# Antibody substitutions against a putative Clostridium transcriptional regulator

The starting antibody covers a mostly polar surface on a putative transcriptional regulator from Clostridium: the end of one helix, the charged loop that follows it, and neighbouring helical residues. All structures and binding effects here are computed from modelled interfaces, and none is measured.

Target sequence: MIEIKLQNILNREERSLNWVSIKTGIAYSTLHKLNNNNTTSISFNTLDALCKLFKCKLTDIIDFVDEEKR

Starting Fv: VH: EVHLQQSGPELVKPGASVKMSCKTSGYTFTRYTIHWMKQSHGKSLEWIGGIYPGNGDITYNQKFKVRATLTVGRSSSTAYMDLRSLTSEDSAVYYCVRSSWIGDRLIRVWGAGTTVTVSS VL: DIVLTQSPGSLTVSLGQRATISCRASESVDSDGEIDLHWYQQKPGQSPKLLIYRASNLAFGIPARFNGSGSGTDFALTINPVEADDVATYFCQQRDDYLWTFGGGTKLEIK

Backbone model:
């Protein structure tokens, strides 16, 4: 299953979702859904903005997780 | 529940080193930064630095960078701070703190502190 | 580094009265568009406890008689009414650009 790992980045960077919304221009409601794994899609623009903001790799944001390991 | 258990008090001589520990429980150790603070008696707090156990990244306050070393033991879920070349000015209580934003709520959990006394 | 200057250094009030503690920052603490100023209570022999985050939000379990306010460089913590359990030292704190700094503290005493 696809897992959004944004909260791990928030913990590492110690930044709130509101701060991310301000810095990226992404709507807070979009980030909230992503952070709760409550979405069925994510745009390339959103992925690009998050990776640029946190200077991280795509796999730090989104990953495929084997359900047996979960 | 999240808990940070700090090591016991240290009585050391000037010039010595001390290594203190912060054993964590109740959460995934590798996913949250641990910060270290110094509080001299009757004074405010000074931030020493933070370490993210997930990748080992460390940020130091430049005031402490020469003499402080932050490390972690992932298998024991324990953060460590080593202070070198101690003087009487290092006599203080040292705290570990887990800090995170869960959504838009700030959550900070403090250890009880390790008292270091440097005396001749 | 952003310097936080608290006033007064100590404050004595009667039970049931209002206590107000000021924190002034050397630079704005909302430069990233989010206020990064927090308040702590520290009782003798204890570690600090978070009271207020982002200037005005009560931390979990903190009673509503604690109130935070302010923006830019000027912030205040108000305790109303003051109770005996409030005898403590209070600190403001900011973490702009990952660097933590603390105010010098304000000691609250009763009577």
């Amino acid at each position: 299953m696809i897992e959004i790992k944004l909260q791990n980045i928030l913990n590492r960077e110690e930044r709130s979702l509101n701060w991310v919304s301000i810095k990226t221009g992404i709507a807070y409601s979009t980030l909230h859904k992503l952070n709760n794994n409550n979405t069925t899609s994510i745009s390339f623009n959103t992925l690009d903005a998050l990776c640029k903001l946190f200077k991280c790799k795509l796999t730090d944001i989104i990953d495929f997780v084997d359900e047996e390991k979960r | 529940e999240v808990h940070l258990q700090q090591s016991g008090p240290e009585l050391v001589k000037p010039g010595a080193s001390v290594k203190m520990s912060c054993k964590t429980s109740g959460y995934t150790f590798t996913r949250y930064t641990i910060h270290w603070m110094k509080q001299s008696h009757g004074k405010s707090l000074e931030w020493i630095g933070g370490i993210y156990p997930g990748n080992g990244d460390i940020t130091y306050n430049q005031k402490f960078k020469v003499r402080a070393t932050l490390t972690v033991g992932r298998s024991s879920s324990t953060a460590y701070m080593d202070l070198r070349s101690l003087t009487s000015e290092d006599s203080a209580v040292y705290y570990c703190v887990r800090s995170s934003w869960i959504g838009d709520r700030l959550i900070r959990v403090w250890g009880a502190g390790t008292t270091v006394t440097v005396s001749s | 580094d952003i310097v936080l200057t608290q006033s007064p250094g100590s404050l004595t009030v009667s039970l049931g009265q209002r206590a107000t503690i000021s924190c002034r920052a050397s630079e704005s603490v909302d430069s990233d568009g989010e206020i990064d100023l927090h308040w702590y209570q520290q009782k003798p022999g204890q570690s600090p406890k978070l009271l207020i985050y982002r200037a005005s939000n009560l931390a979990f379990g903190i009673p509503a008689r604690f109130n935070g306010s302010g923006s830019g460089t000027d912030f205040a913590l108000t305790i109303n009414p003051v109770e005996a359990d409030d005898v403590a030292t209070y600190f403001c704190q900011q973490r702009d650009d990952y660097l933590w700094t603390f105010g010098g503290g304000t000691k609250l005493e009763i009577k």

Heavy-chain residues carry the prefix H:, light-chain residues L:, and target residues none. Numbering is sequential along each chain. Each candidate is built on and compared with the working design, the best so far.

## H:T33S + H:S99R + L:Y98S

H:Thr33 and H:Ser99 lie at the edge of contact with Asn11 and Glu14, while L:Tyr98 packs against Glu13 and hydrogen-bonds to it. The combination is predicted to diminish binding and is dropped.

H:Ser33 gains a hydrogen bond and H:Arg99 a salt bridge to Glu14, but L:Ser98 makes no lasting contact. Losing the tyrosine or burying a bulky arginine may outweigh the gains.

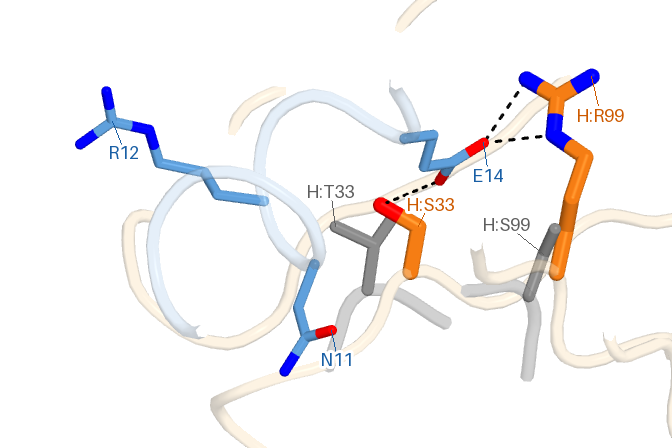
H:T33S and H:S99R near Asn11, Arg12 and Glu14, with old side chains gray, new ones orange and target residues blue. Dashes in these pictures mark polar contacts in a single prediction; only those that persist from model to model count as bonds in the text.

## H:Y32E

H:Tyr32, in CDR-H1, rests against Asn11. Glutamate here is predicted to diminish binding, so tyrosine stays.

The model finds no reliable placement for the complex. A flexible, charged side chain probably cannot replace the ring's flat packing surface.

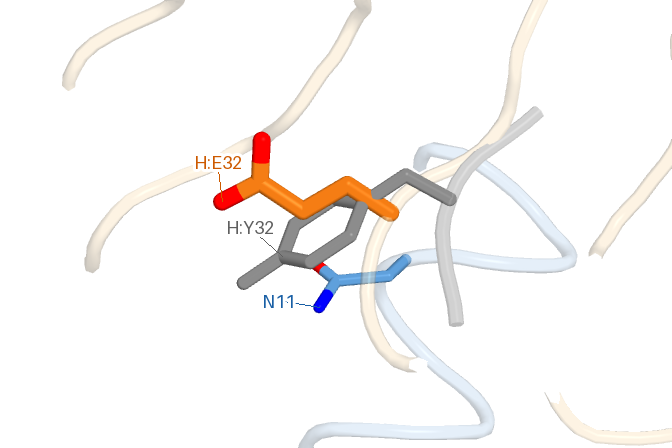
H:Y32E beside Asn11.

## H:Y32W + H:Y52L + L:G33P

H:Tyr32 packs against Asn11, H:Tyr52 against Arg12, and L:Gly33 grazes Ile22. Predicted binding diminishes sharply, and the candidate is discarded.

Its docking is too uncertain to show contacts. Altered aromatic packing or a proline-constrained CDR-L1 could be responsible.

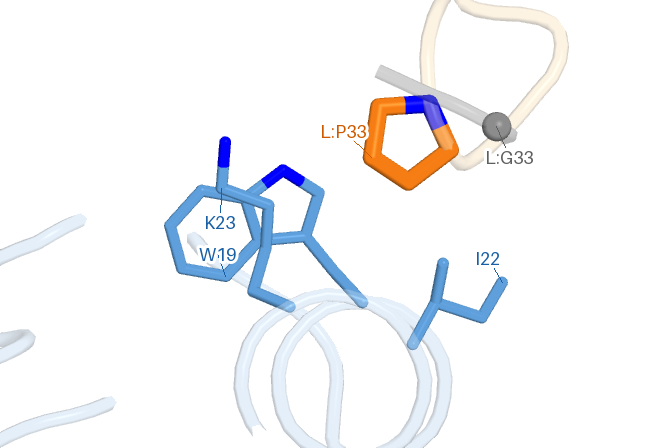
L:G33P near Trp19, Ile22 and Lys23.

## H:P53A

H:Pro53, in CDR-H2, has no persistent contact with the target. Alanine is predicted to boost binding and enters the working design.

H:Ala53 also stays clear of the target. Elsewhere, hydrogen bonds form from H:Tyr32 to Asn11, the H:Gly103 backbone to Gln7, and L:Glu34 to Asn18, while L:Tyr98 stops packing against Glu13. Removing proline's constraint may let the loops settle differently.

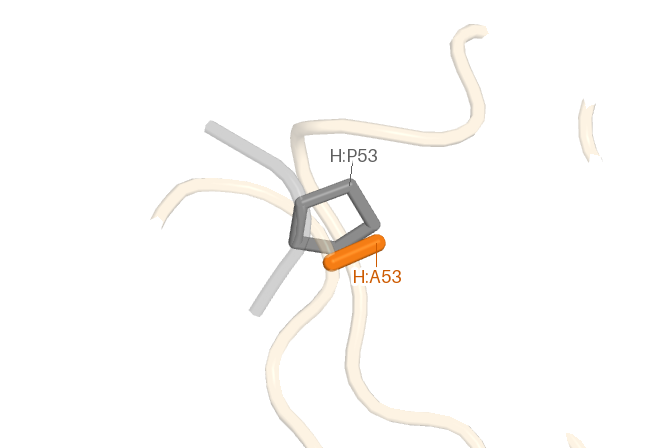
H:P53A, with no target residue close enough to draw.

## H:D104Y

H:Asp104, in CDR-H3, packs against Asn18 and Tyr28 and hydrogen-bonds to Tyr28 and the backbone of Leu17 and Asn18. Tyrosine is predicted to diminish binding greatly and is not kept.

The ring retains the packing but none of those bonds, and the H:Gly103 bond to Gln7 also disappears. A compact carboxylate likely suits this site because it can accept hydrogen bonds from backbone amides.

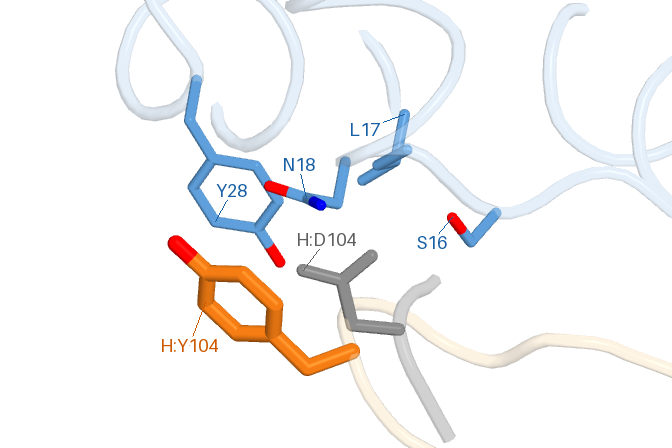
H:D104Y among Ser16, Leu17, Asn18 and Tyr28.

## L:S31Y

L:Ser31, in CDR-L1, does not steadily touch the target. Tyrosine leaves predicted binding about the same, so serine remains.

The ring only brushes Trp19, and L:Arg95 loses its bond to the Glu14 backbone. This position seems too peripheral for added bulk to help.

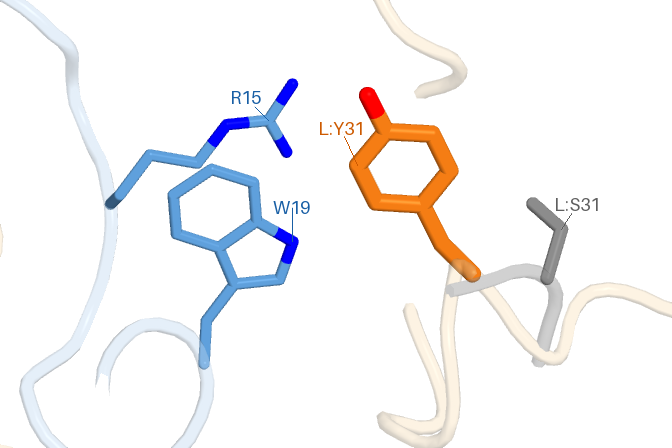
L:S31Y near Arg15 and Trp19.

## L:G33L + L:R54I + L:R95H

L:Gly33 grazes Ile22, and L:Arg54 skims Ser16 and Asn18. L:Arg95 packs against Glu14 and bonds to its backbone, close to the like-charged Arg15. Together the substitutions are predicted to diminish binding, and none is retained.

L:Leu33 packs against Ile22, but L:Ile54 and L:His95 fall out of contact. Losing the arginine's reach to Glu14 is a plausible cost, though it is not isolated here.

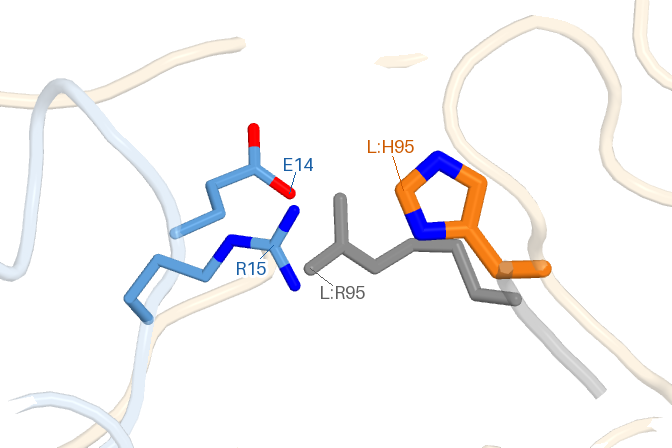
L:R95H near Glu14 and Arg15.

## H:R31L + H:S99D + H:G103N

H:Arg31 packs against Asn8, H:Ser99 is marginally near Glu14, and H:Gly103 makes backbone hydrogen bonds with Gln7 and Leu17. This set is predicted to boost binding and becomes the working design.

H:Leu31 still meets Asn8. H:Asn103 keeps the Leu17 bond, packs against Leu17 and His32, and hydrogen-bonds to Asn35 and Asn36. H:Asp99 sits against Glu14 despite their like charges. Elsewhere, L:Asp32 forms a salt bridge with Arg15, and L:Arg95 trades its backbone bond to Glu14 for a salt bridge. The asparagine's polar network could explain the gain, but no substitution can be credited alone.

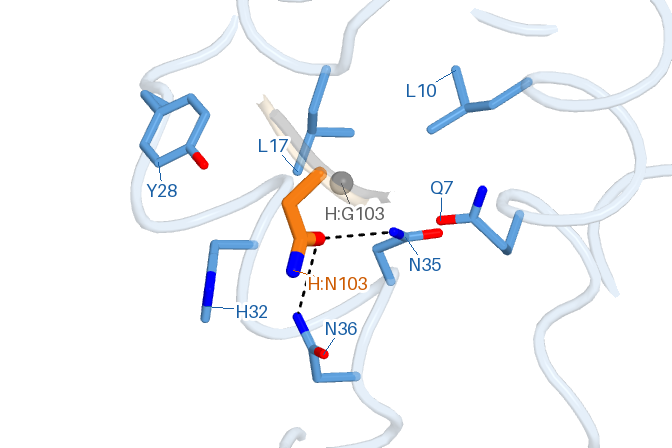
H:G103N among Gln7, Leu10, Leu17, Tyr28, His32, Asn35 and Asn36.

## H:Y52R + H:D104L + L:Y98L

H:Tyr52 lies against Arg12, H:Asp104 bonds to Tyr28 and the Asn18 backbone, and L:Tyr98 now packs against Arg15. The candidate is predicted to diminish binding severely and is set aside.

No dependable binding geometry emerges. Leucine cannot supply the aspartate's hydrogen bonds, and H:Arg52 might repel Arg12.

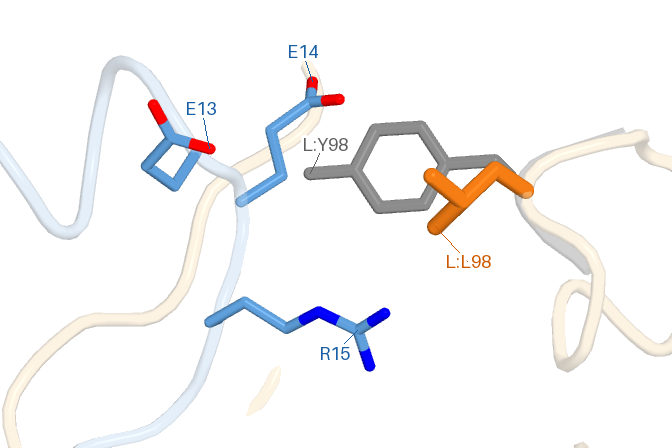
L:Y98L overlaid on the working design's pose, near Glu13, Glu14 and Arg15.

## L:R95V

L:Arg95, in CDR-L3, forms a salt bridge with Glu14. With valine, predicted binding diminishes, so arginine stays.

Valine makes no stable contact, presumably because it is short and uncharged. L:Tyr98 shifts from Arg15 to Glu13 and H:Thr33 packs against Glu14, apparently without compensating.

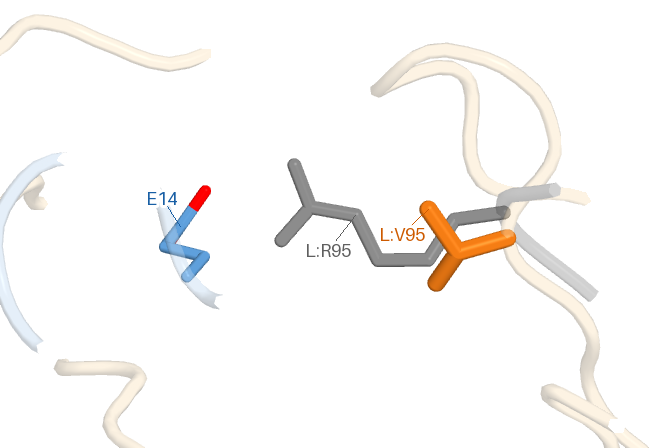
L:R95V near Glu14.

## H:L31M + H:Y32T + H:D99Q

H:Leu31 contacts Asn8, H:Tyr32 packs and hydrogen-bonds with Asn11, and H:Asp99 adjoins Glu14. These substitutions are predicted to diminish binding substantially, and the working design stands.

The complex cannot be placed with confidence. Losing the tyrosine fits the H:Y32E result, although the other changes may contribute.

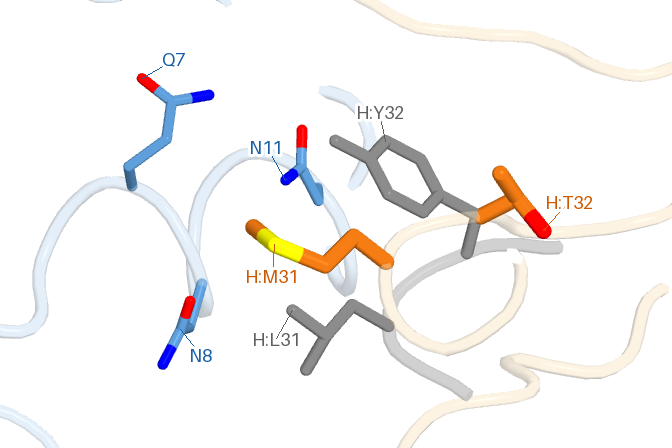
H:L31M and H:Y32T near Gln7, Asn8 and Asn11.

## L:R95K

L:Arg95 again starts from its salt bridge with Glu14. Predicted binding is essentially unchanged with lysine, and arginine is retained.

Lysine preserves the bridge, although L:Asp32 and L:Tyr98 lose their contacts with Arg15. Alongside the valine and histidine candidates, this suggests that length and positive charge are what matter here.

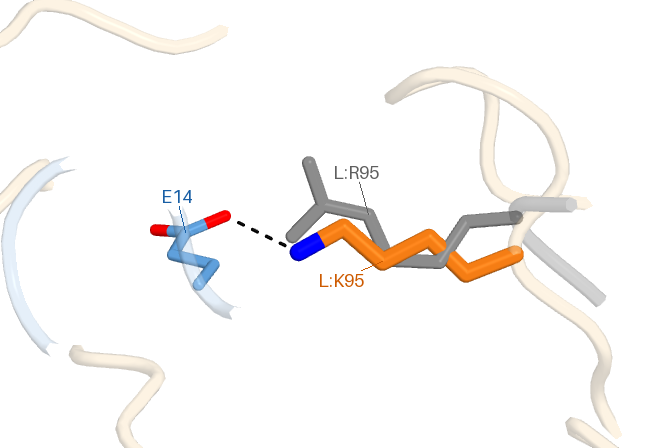
L:R95K near Glu14.

## H:T33S

H:Thr33 only skirts Glu14. Serine alone has no appreciable predicted effect on binding and is not adopted.

It remains just as marginal, so threonine's methyl group seems to add little in this design.

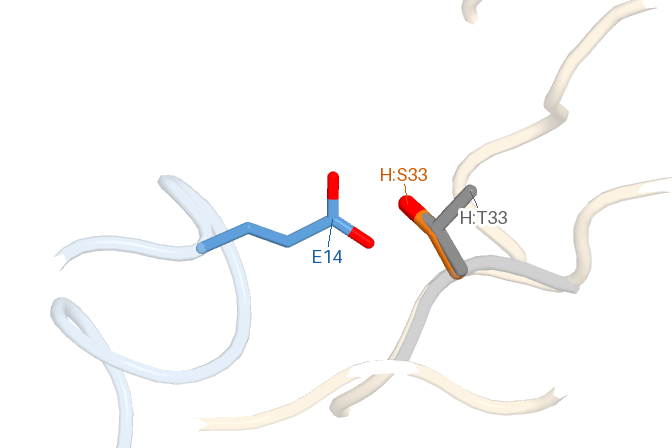
H:T33S near Glu14.

## H:Y32R

H:Tyr32 supplies packing and a hydrogen bond at Asn11. Arginine is predicted to diminish binding, leaving tyrosine in place.

H:Arg32 packs against Asn11 without the bond. H:Thr33 and H:Trp101 gain contacts, but H:Asn103 leaves His32 and L:Arg95 swaps its salt bridge for a backbone bond. Tyrosine's shape may seat this edge better than either charged replacement.

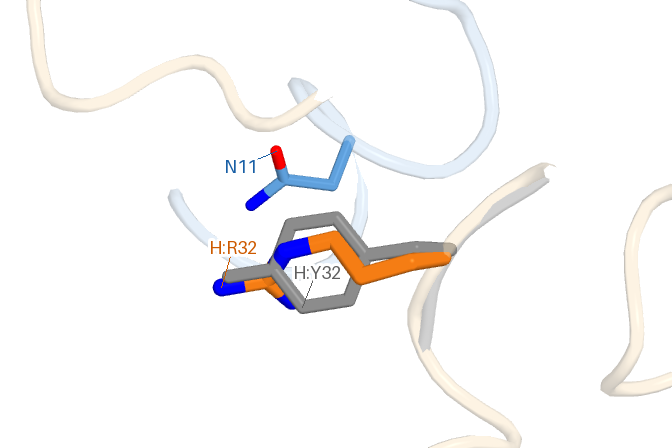
H:Y32R beside Asn11.

## H:W101Y + L:G33I + L:R54F

H:Trp101 lies along Glu14, Arg15 and Ser16, with its backbone bonded to Gln7. L:Gly33 hardly reaches Ile22, and L:Arg54 skims Ser16 and Asn18. The trio is predicted to boost binding and is carried forward.

H:Tyr101 keeps those contacts and adds hydrogen bonds to Asn11, through its own backbone, and to the Glu14 backbone. L:Ile33 packs against Trp19, Ile22 and Lys23, and L:Phe54 against Ser16. L:Arg95 regains its Glu14 backbone bond, while H:Tyr32 loses its bond to Asn11. Covering the hydrophobic patch may help, but the individual contributions are unresolved.

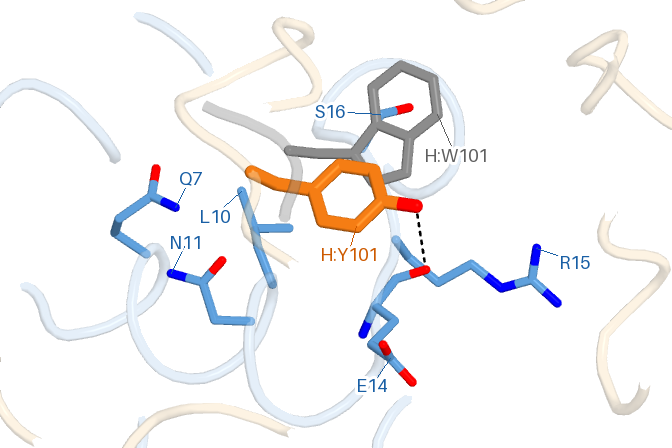
H:W101Y among Gln7, Leu10, Asn11, Glu14, Arg15 and Ser16.

## H:D104G

H:Asp104 still bonds to Tyr28 and the backbone of Leu17 and Asn18. Glycine is predicted to diminish binding markedly and is rejected.

At this position only a backbone bond to Tyr28 remains, and H:Tyr101 loses its bond to Glu14. Since both enlarging and removing the side chain are costly, the carboxylate's hydrogen bonds are the likely requirement.

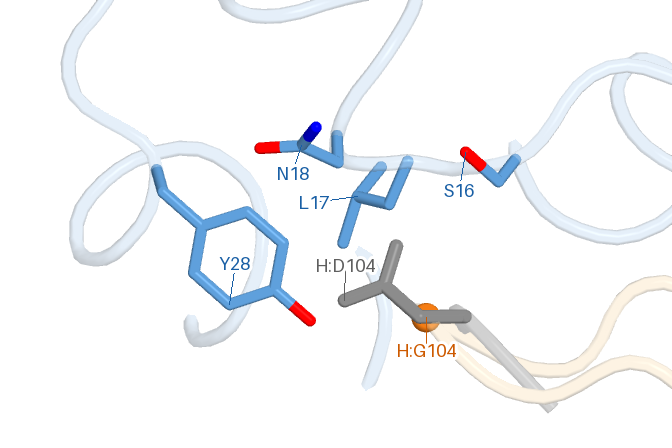
H:D104G among Ser16, Leu17, Asn18 and Tyr28.

## What this target wants from a binder

The best design carries H:R31L + H:P53A + H:S99D + H:W101Y + H:G103N + L:G33I + L:R54F. It is predicted to bind far better than the start, with a confidently modelled interface.

Final Fv: VH: EVHLQQSGPELVKPGASVKMSCKTSGYTFTLYTIHWMKQSHGKSLEWIGGIYAGNGDITYNQKFKVRATLTVGRSSSTAYMDLRSLTSEDSAVYYCVRDSYINDRLIRVWGAGTTVTVSS VL: DIVLTQSPGSLTVSLGQRATISCRASESVDSDIEIDLHWYQQKPGQSPKLLIYFASNLAFGIPARFNGSGSGTDFALTINPVEADDVATYFCQQRDDYLWTFGGGTKLEIK

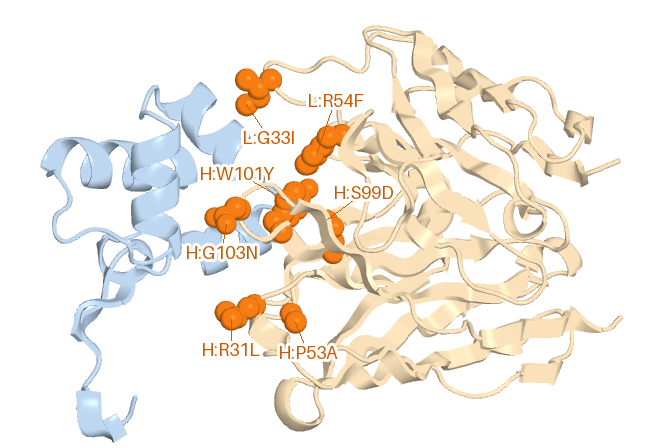
The final complex, with the target pale blue, the binder pale orange and the substituted side chains as orange spheres.

The predictions most clearly favor aspartate at H:104 for Leu17, Asn18 and Tyr28, tyrosine at H:32 against Asn11, and arginine or lysine at L:95 facing Glu14. They also prefer alanine to proline at H:53, outside direct contact.

With support only from combined substitutions, they favor asparagine at H:103 toward Asn35 and Asn36, tyrosine at H:101 along the Glu14–Ser16 loop, and hydrophobic side chains at L:33 and L:54. The tyrosines at H:52 and L:98 are replaced only in losing combinations, so keeping them is prudent.

The changes to avoid are those that remove the H:104 carboxylate, put a charge at H:32, or leave L:95 short and neutral. A new salt bridge or packing contact is no assurance of better predicted binding when established contacts are lost with it.